HicA is the toxin of a bacterial toxin-antitoxin system, and here it is the target of a 122-residue nanobody. The binding site is made mostly of loops and strands, with helical residues alongside.

Target sequence: MDKRSVEKGLQKKGFVKDGGDHHYFVYFSMEGKKTPVKTKTSHGSSKYKTLGAPLIAQMARQCKLTKQEFTDLIECPLSQKKYEEQLLDQEII

Starting nanobody: QVQLQESGGGLVQAGGSLRLSCAASGTIDSIGIGGWYRQAPGKERELVASIFPADNTYYADSVKGRFTISRDNAKNTVYLQMNSLKPEDTAVYYCAVIDWKDLFNSPGYPYWGQGTQVTVSS

Co-folded model of the target and the binder:
Amino acid sequence: MDKRSVEKGLQKKGFVKDGGDHHYFVYFSMEGKKTPVKTKTSHGSSKYKTLGAPLIAQMARQCKLTKQEFTDLIECPLSQKKYEEQLLDQEII
Amino acid sequence: QVQLQESGGGLVQAGGSLRLSCAASGTIDSIGIGGWYRQAPGKERELVASIFPADNTYYADSVKGRFTISRDNAKNTVYLQMNSLKPEDTAVYYCAVIDWKDLFNSPGYPYWGQGTQVTVSS
């Protein structure tokens, strides 16, 4: 998956980029509440514009999603509302 | 430290429009996340709309397509454009803001406005 597209997709779905030494994306609820759900893109892969399957699988797990659900989150079929409902149902938030 | 002043509420006929403003002043750098909430008599306060740092927005299903949240960080102001108003939109509307610099250190909205009354007559 394209790195910029993944980062933009996350931000469209309530993730906020933390600009520290690591490119963390932290999920904020629809009510603006910081949650413990976070993921990152690797700084060490900055010369690559695509994210490989192992990193996508890791990011999906960190977002509390299957790999397919993560793809759906980024590519829009999974809305932020549905994602947050999933997190609430699992008592993660 | 940060003061929020809501304006733009009032009485309007069904089908009409209002624009709410929420001006932030005091020790604020820029609005990171902004939100509008409403509370009707006898009901719990509900989220109406949110705007996030990348300008992505969320709307409650009851207002989607009719309301638009926006932000002007040059003025530290959050807006709610309310079109096609219905009597069920009658409520006190509250704004809330998280300063950009506090996003990762705040458990939620630390600053709220006093509320502005919106009344939609049939």

Numbering is sequential along each chain, without antibody conventions. All structures and binding effects here are calculated and would have to be confirmed by experiment. Each mutant is built from and compared with the best design so far, called the reference, and every mutation is in the nanobody.

The first mutant changes proline 53 to phenylalanine in CDR2 and leucine 103 to glutamate in CDR3. Pro53 rests on target Val16, and Leu103 on target Phe28. The pair is predicted to be very harmful, and no reliable pose emerges. Either added bulk or a charge against an aromatic ring could be responsible.

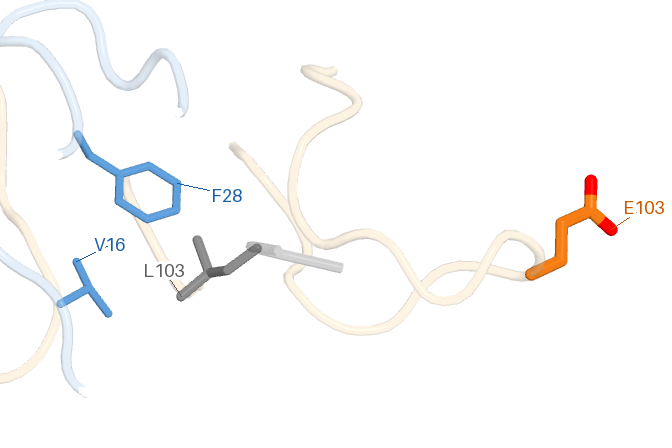
Leucine 103 to glutamate, overlaid on the reference pose near target Val16 and Phe28, with the old side chain gray, the new one orange and target residues blue. Dashes in these pictures mark polar contacts in a single prediction; the description keeps to bonds found in a majority of the models.

Next come phenylalanine 52 to tryptophan in CDR2 and serine 106 to glycine in CDR3. Phe52 lies against target Gly14, Phe28 and Met30, while Ser106 grazes target Lys34. The calculation strongly disfavors this mutant and cannot place it with confidence. The larger ring may not fit, or glycine may loosen CDR3.

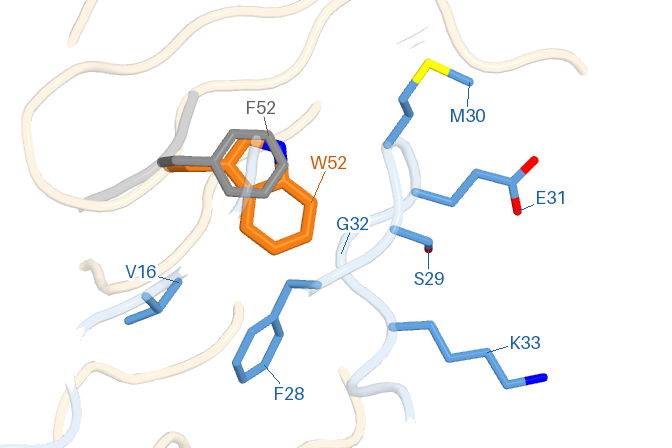
Phenylalanine 52 to tryptophan, overlaid on the reference pose near target Val16, Phe28 and Met30.

Tyrosine 58 to glutamate replaces a CDR2 ring that packs against target Met30. The mutant is predicted to bind worse. Its pose is uncertain, but a carboxylate is probably a poor partner for nonpolar methionine.

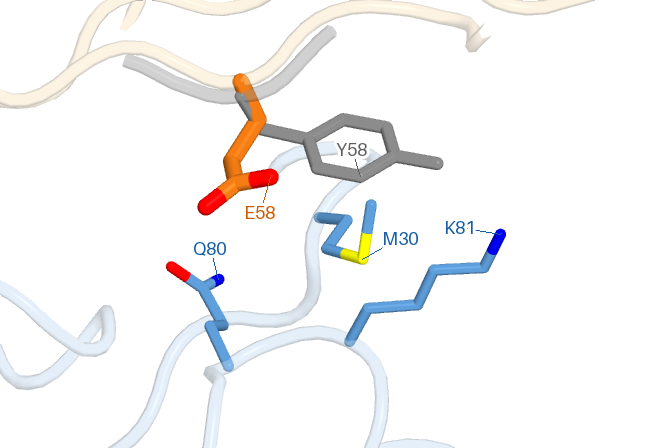
Tyrosine 58 to glutamate, with target Met30, Gln80 and Lys81.

Tyrosine 58 to arginine puts the opposite charge in place of the same Met30 contact. The predicted effect is negative, again without a dependable pose. Since both charges fare poorly, the loss of the aromatic surface is the likelier cause.

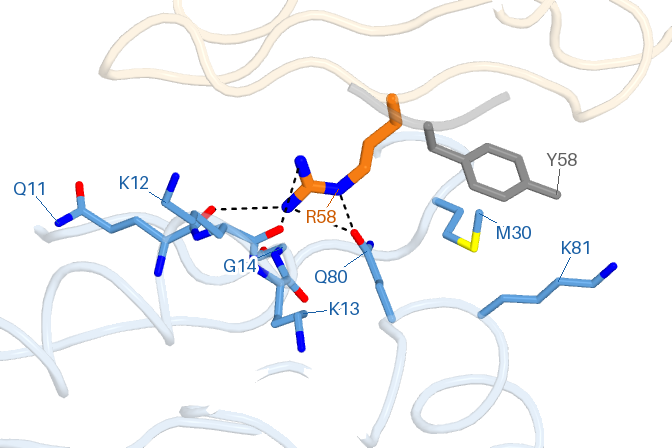
Tyrosine 58 to arginine, with target residues including Lys12, Met30 and Lys81.

Alanine 54 to serine adds a hydroxyl where CDR2 touches target Gln11. It is predicted to be harmless but brings no gain. Ser54 forms a hydrogen bond to the Gln11 backbone while the nanobody's Asn56 loses its own, so the two effects may cancel.

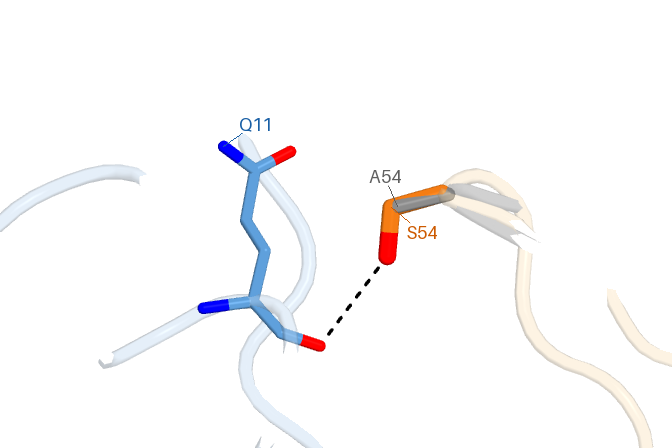
Alanine 54 to serine, with target Gln11.

Phenylalanine 52 to valine shrinks the side chain that spans target Gly14, Phe28 and Met30. This is computed to be unfavorable, and the binding mode becomes unclear. Valine is hydrophobic too, but probably too short to cover this patch.

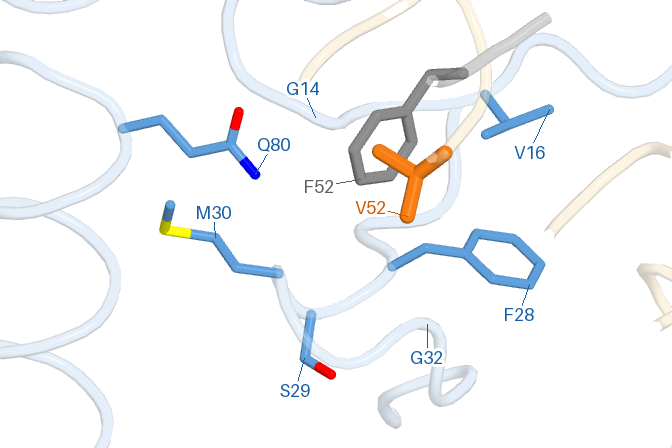
Phenylalanine 52 to valine, with target residues including Gly14, Phe28 and Met30.

In CDR3, glycine 108 to leucine adds a side chain where the nanobody just brushes target Gly32. The mutation is predicted to be harmful and yields no trustworthy pose. Leucine may crowd the target loop, or CDR3 may need a backbone shape that glycine adopts more easily.

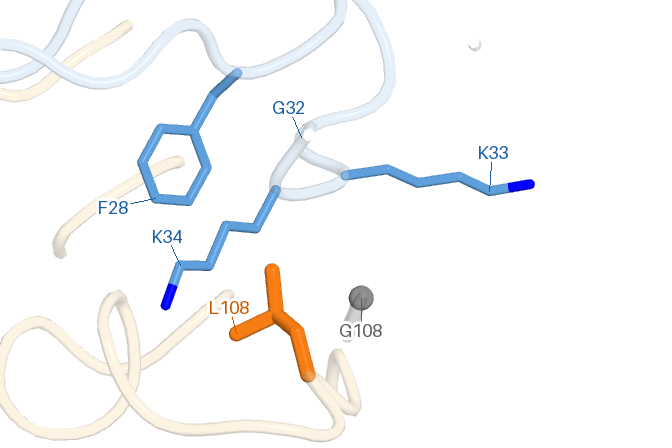
Glycine 108 to leucine, with target Phe28, Gly32, Lys33 and Lys34.

Another mutant combines phenylalanine 52 to tyrosine with alanine 54 to leucine, altering the contacts with the target's Gly14, Phe28 and Met30 patch and with its Gln11. It is predicted to bind much worse, and its position on HicA is unresolved. Both residues grow, so either could crowd the interface.

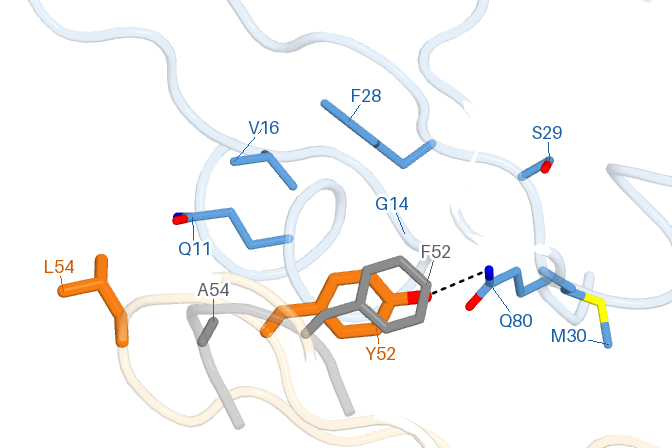
Phenylalanine 52 to tyrosine and alanine 54 to leucine, with target residues including Gln11, Phe28 and Met30.

Tyrosine 109 to leucine removes a CDR3 ring lying against target Glu31 and Gly32. The calculation favors it, and this mutant becomes the reference. Leu109 makes no lasting contact with HicA, but the nanobody's Ile98 now meets Gly32, and its Phe52 loses touch with Met30. Perhaps the smaller residue lets CDR3 settle differently against the target loop.

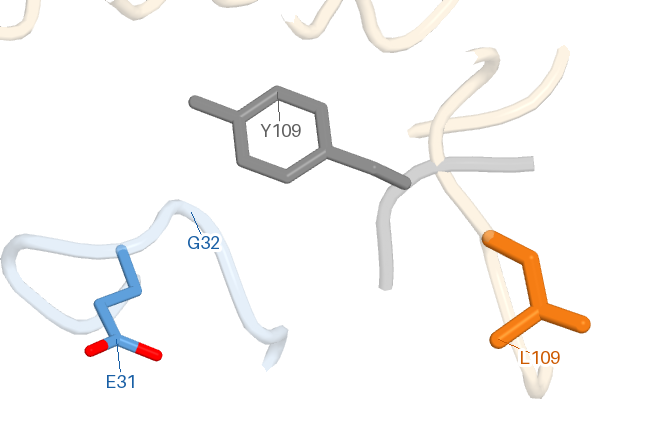
Tyrosine 109 to leucine, with target Glu31 and Gly32.

On this background, phenylalanine 52 to tyrosine is paired with tyrosine 58 to valine. Phe52 now contacts target Gly14 and Phe28, and Tyr58 still covers Met30. The predicted effect is strongly negative, with no credible pose. Losing the ring at 58 fits the earlier results, and a buried hydroxyl at 52 could add to the cost, though neither is isolated.

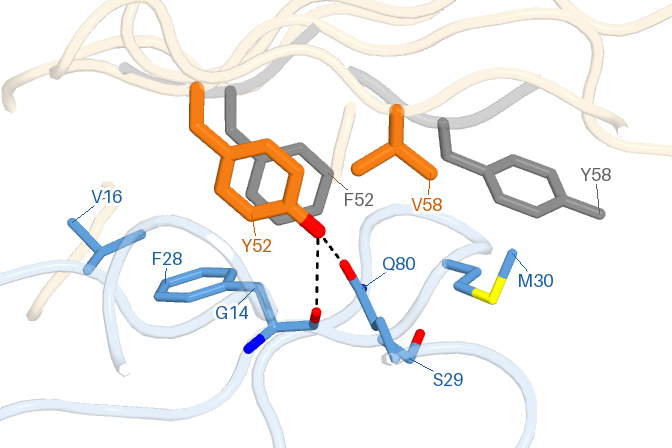
Phenylalanine 52 to tyrosine and tyrosine 58 to valine, with target residues including Gly14, Phe28 and Met30.

Phenylalanine 104 to valine shortens a CDR3 residue that packs against target Val16, Asp18, Val26 and Phe28 and makes a backbone hydrogen bond to Lys34. It is computed to be highly unfavorable, and the model finds no convincing arrangement. Valine probably cannot fill the space the ring occupies across the target's strands.

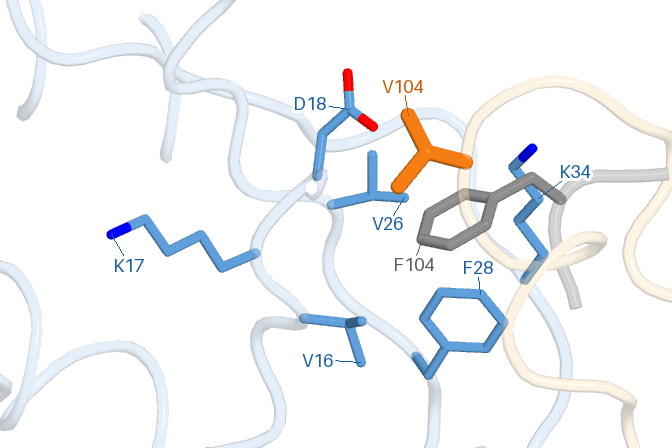
Phenylalanine 104 to valine, with target residues including Val16, Asp18, Val26 and Phe28.

Asparagine 56 to glycine removes a CDR2 side chain at a position that hydrogen bonds to the target's Gln11 backbone and touches its Lys12. The mutation is predicted to be helpful and is carried into the reference. Gly56 only skims those residues, so contacts do not explain the gain. Glycine may relieve strain in the CDR2 turn.

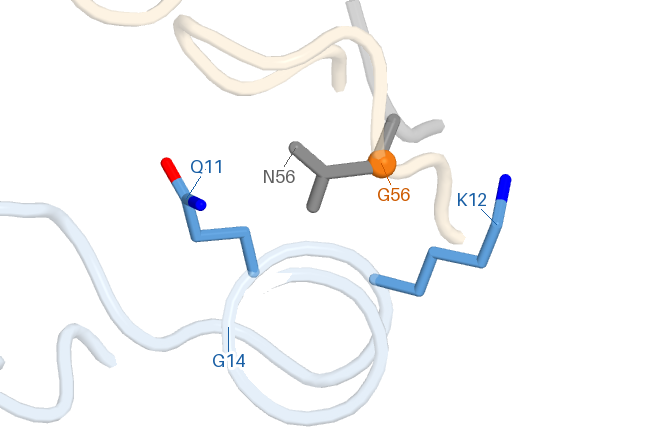
Asparagine 56 to glycine, with target Gln11, Lys12 and Gly14.

Isoleucine 98 to lysine and proline 110 to threonine are made together in CDR3. Ile98 touches target Gly32, while Pro110 has no stable contact. This mutant is predicted to bind better and becomes the reference. Lys98 keeps the Gly32 contact, and Thr110 stays clear of HicA. The nanobody's Pro107 now packs against target Lys34, as Phe104 loses its backbone bond to that residue. A shift in the loop may account for the gain, but neither mutation can be credited alone.

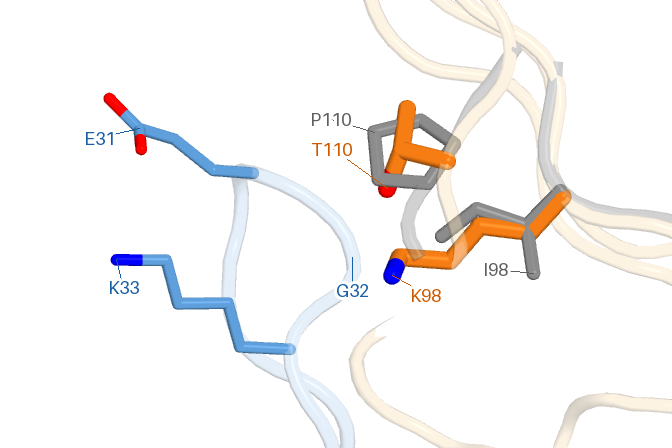
Isoleucine 98 to lysine and proline 110 to threonine, with target Glu31, Gly32 and Lys33.

The next mutant joins isoleucine 28 to phenylalanine in CDR1 with tryptophan 100 to arginine in CDR3. Ile28 has no regular partner on HicA, whereas Trp100 in the reference leans on target Val16. The predicted effect is neutral, and the pair is not kept. Neither new residue holds a contact, and target Lys34 trades Pro107 packing for the Phe104 backbone bond, possibly an even exchange.

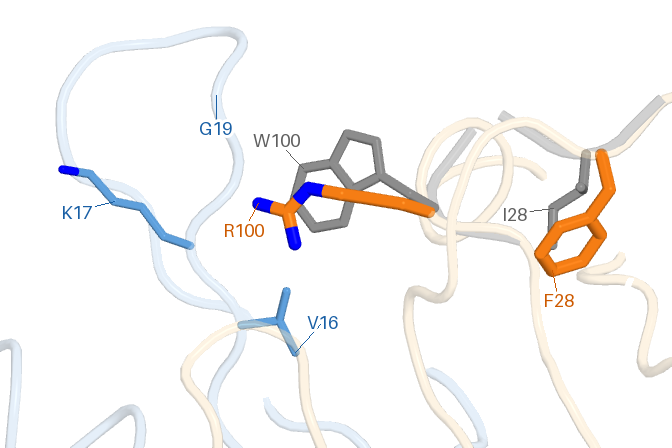
Tryptophan 100 to arginine and isoleucine 28 to phenylalanine, with target Val16, Lys17 and Gly19.

Tryptophan 100 to arginine alone replaces the same ring on target Val16. Predicted binding is about unchanged, so the reference stands. Arg100 lightly touches target Val16 and Lys17, and the nanobody's Phe104 gains contact with Lys17. The tryptophan's packing seems dispensable.

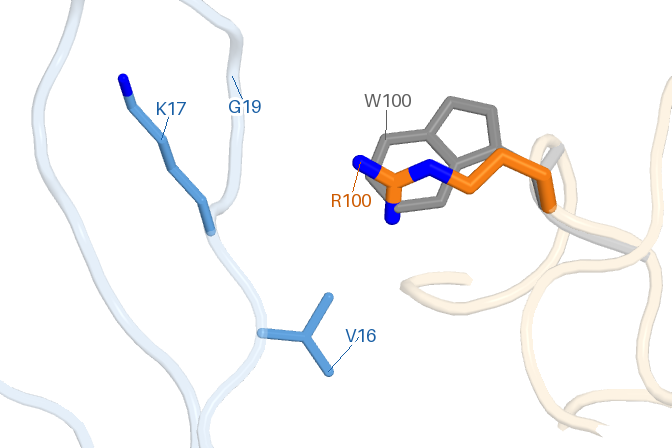
Tryptophan 100 to arginine, with target Val16, Lys17 and Gly19.

Tryptophan 100 to arginine is then combined with lysine 101 to arginine, changing the Val16 contact and a CDR3 neighbor with no persistent partner. The calculation is indifferent, and these mutations are also left out. Neither arginine engages HicA steadily, and target Lys34 again swaps Pro107 for the Phe104 backbone bond. Both positions probably lie at the margin of the interface.

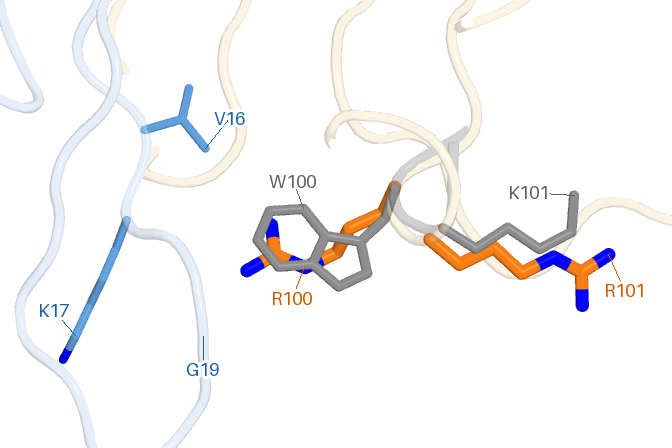
Tryptophan 100 to arginine and lysine 101 to arginine, with target Val16, Lys17 and Gly19.

The best design therefore carries tyrosine 109 to leucine, asparagine 56 to glycine, isoleucine 98 to lysine and proline 110 to threonine. It is predicted to bind far better than the starting nanobody, although its modelled interface is only moderately confident.

Final nanobody: QVQLQESGGGLVQAGGSLRLSCAASGTIDSIGIGGWYRQAPGKERELVASIFPADGTYYADSVKGRFTISRDNAKNTVYLQMNSLKPEDTAVYYCAVKDWKDLFNSPGLTYWGQGTQVTVSS

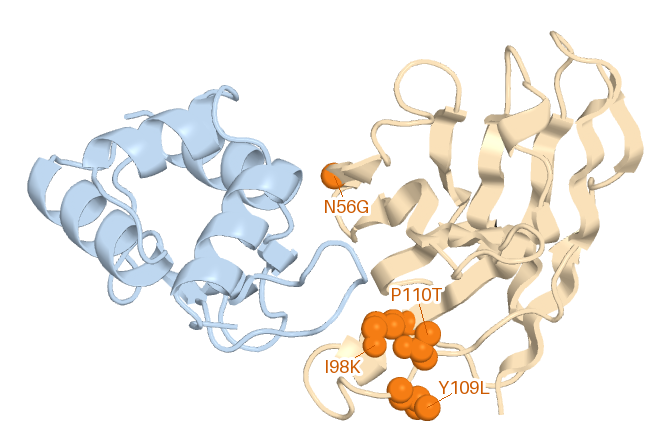
The final complex, with HicA pale blue, the nanobody pale orange and side chains that differ from the start as orange spheres.

For this site, the predictions favor aromatic cover of the target's Val16, Val26, Phe28 and Met30. The nanobody supplies it through Phe104 across the strands, Phe52 against Gly14, Phe28 and Met30, and Tyr58 on Met30. Its Pro53 and Leu103 add nonpolar packing and are worth keeping, though they were changed only together. Nanobody Ile33, Tyr37 and Leu47 also line the target loop from Phe28 to Gly32, Ser50 bonds to the Met30 backbone, and Asp61 forms a salt bridge with target Lys81, all untested by mutation.

Around this core, the calculation prefers glycine at nanobody position 56, leucine over tyrosine at 109, and Lys98 together with Thr110, while it tolerates serine at 54 and arginine at 100. It argues against shrinking Phe52 or Phe104 to valine, placing a charge at 58, or adding bulk at Gly108. Larger rings at 52 are also suspect, though they appear only alongside other mutations.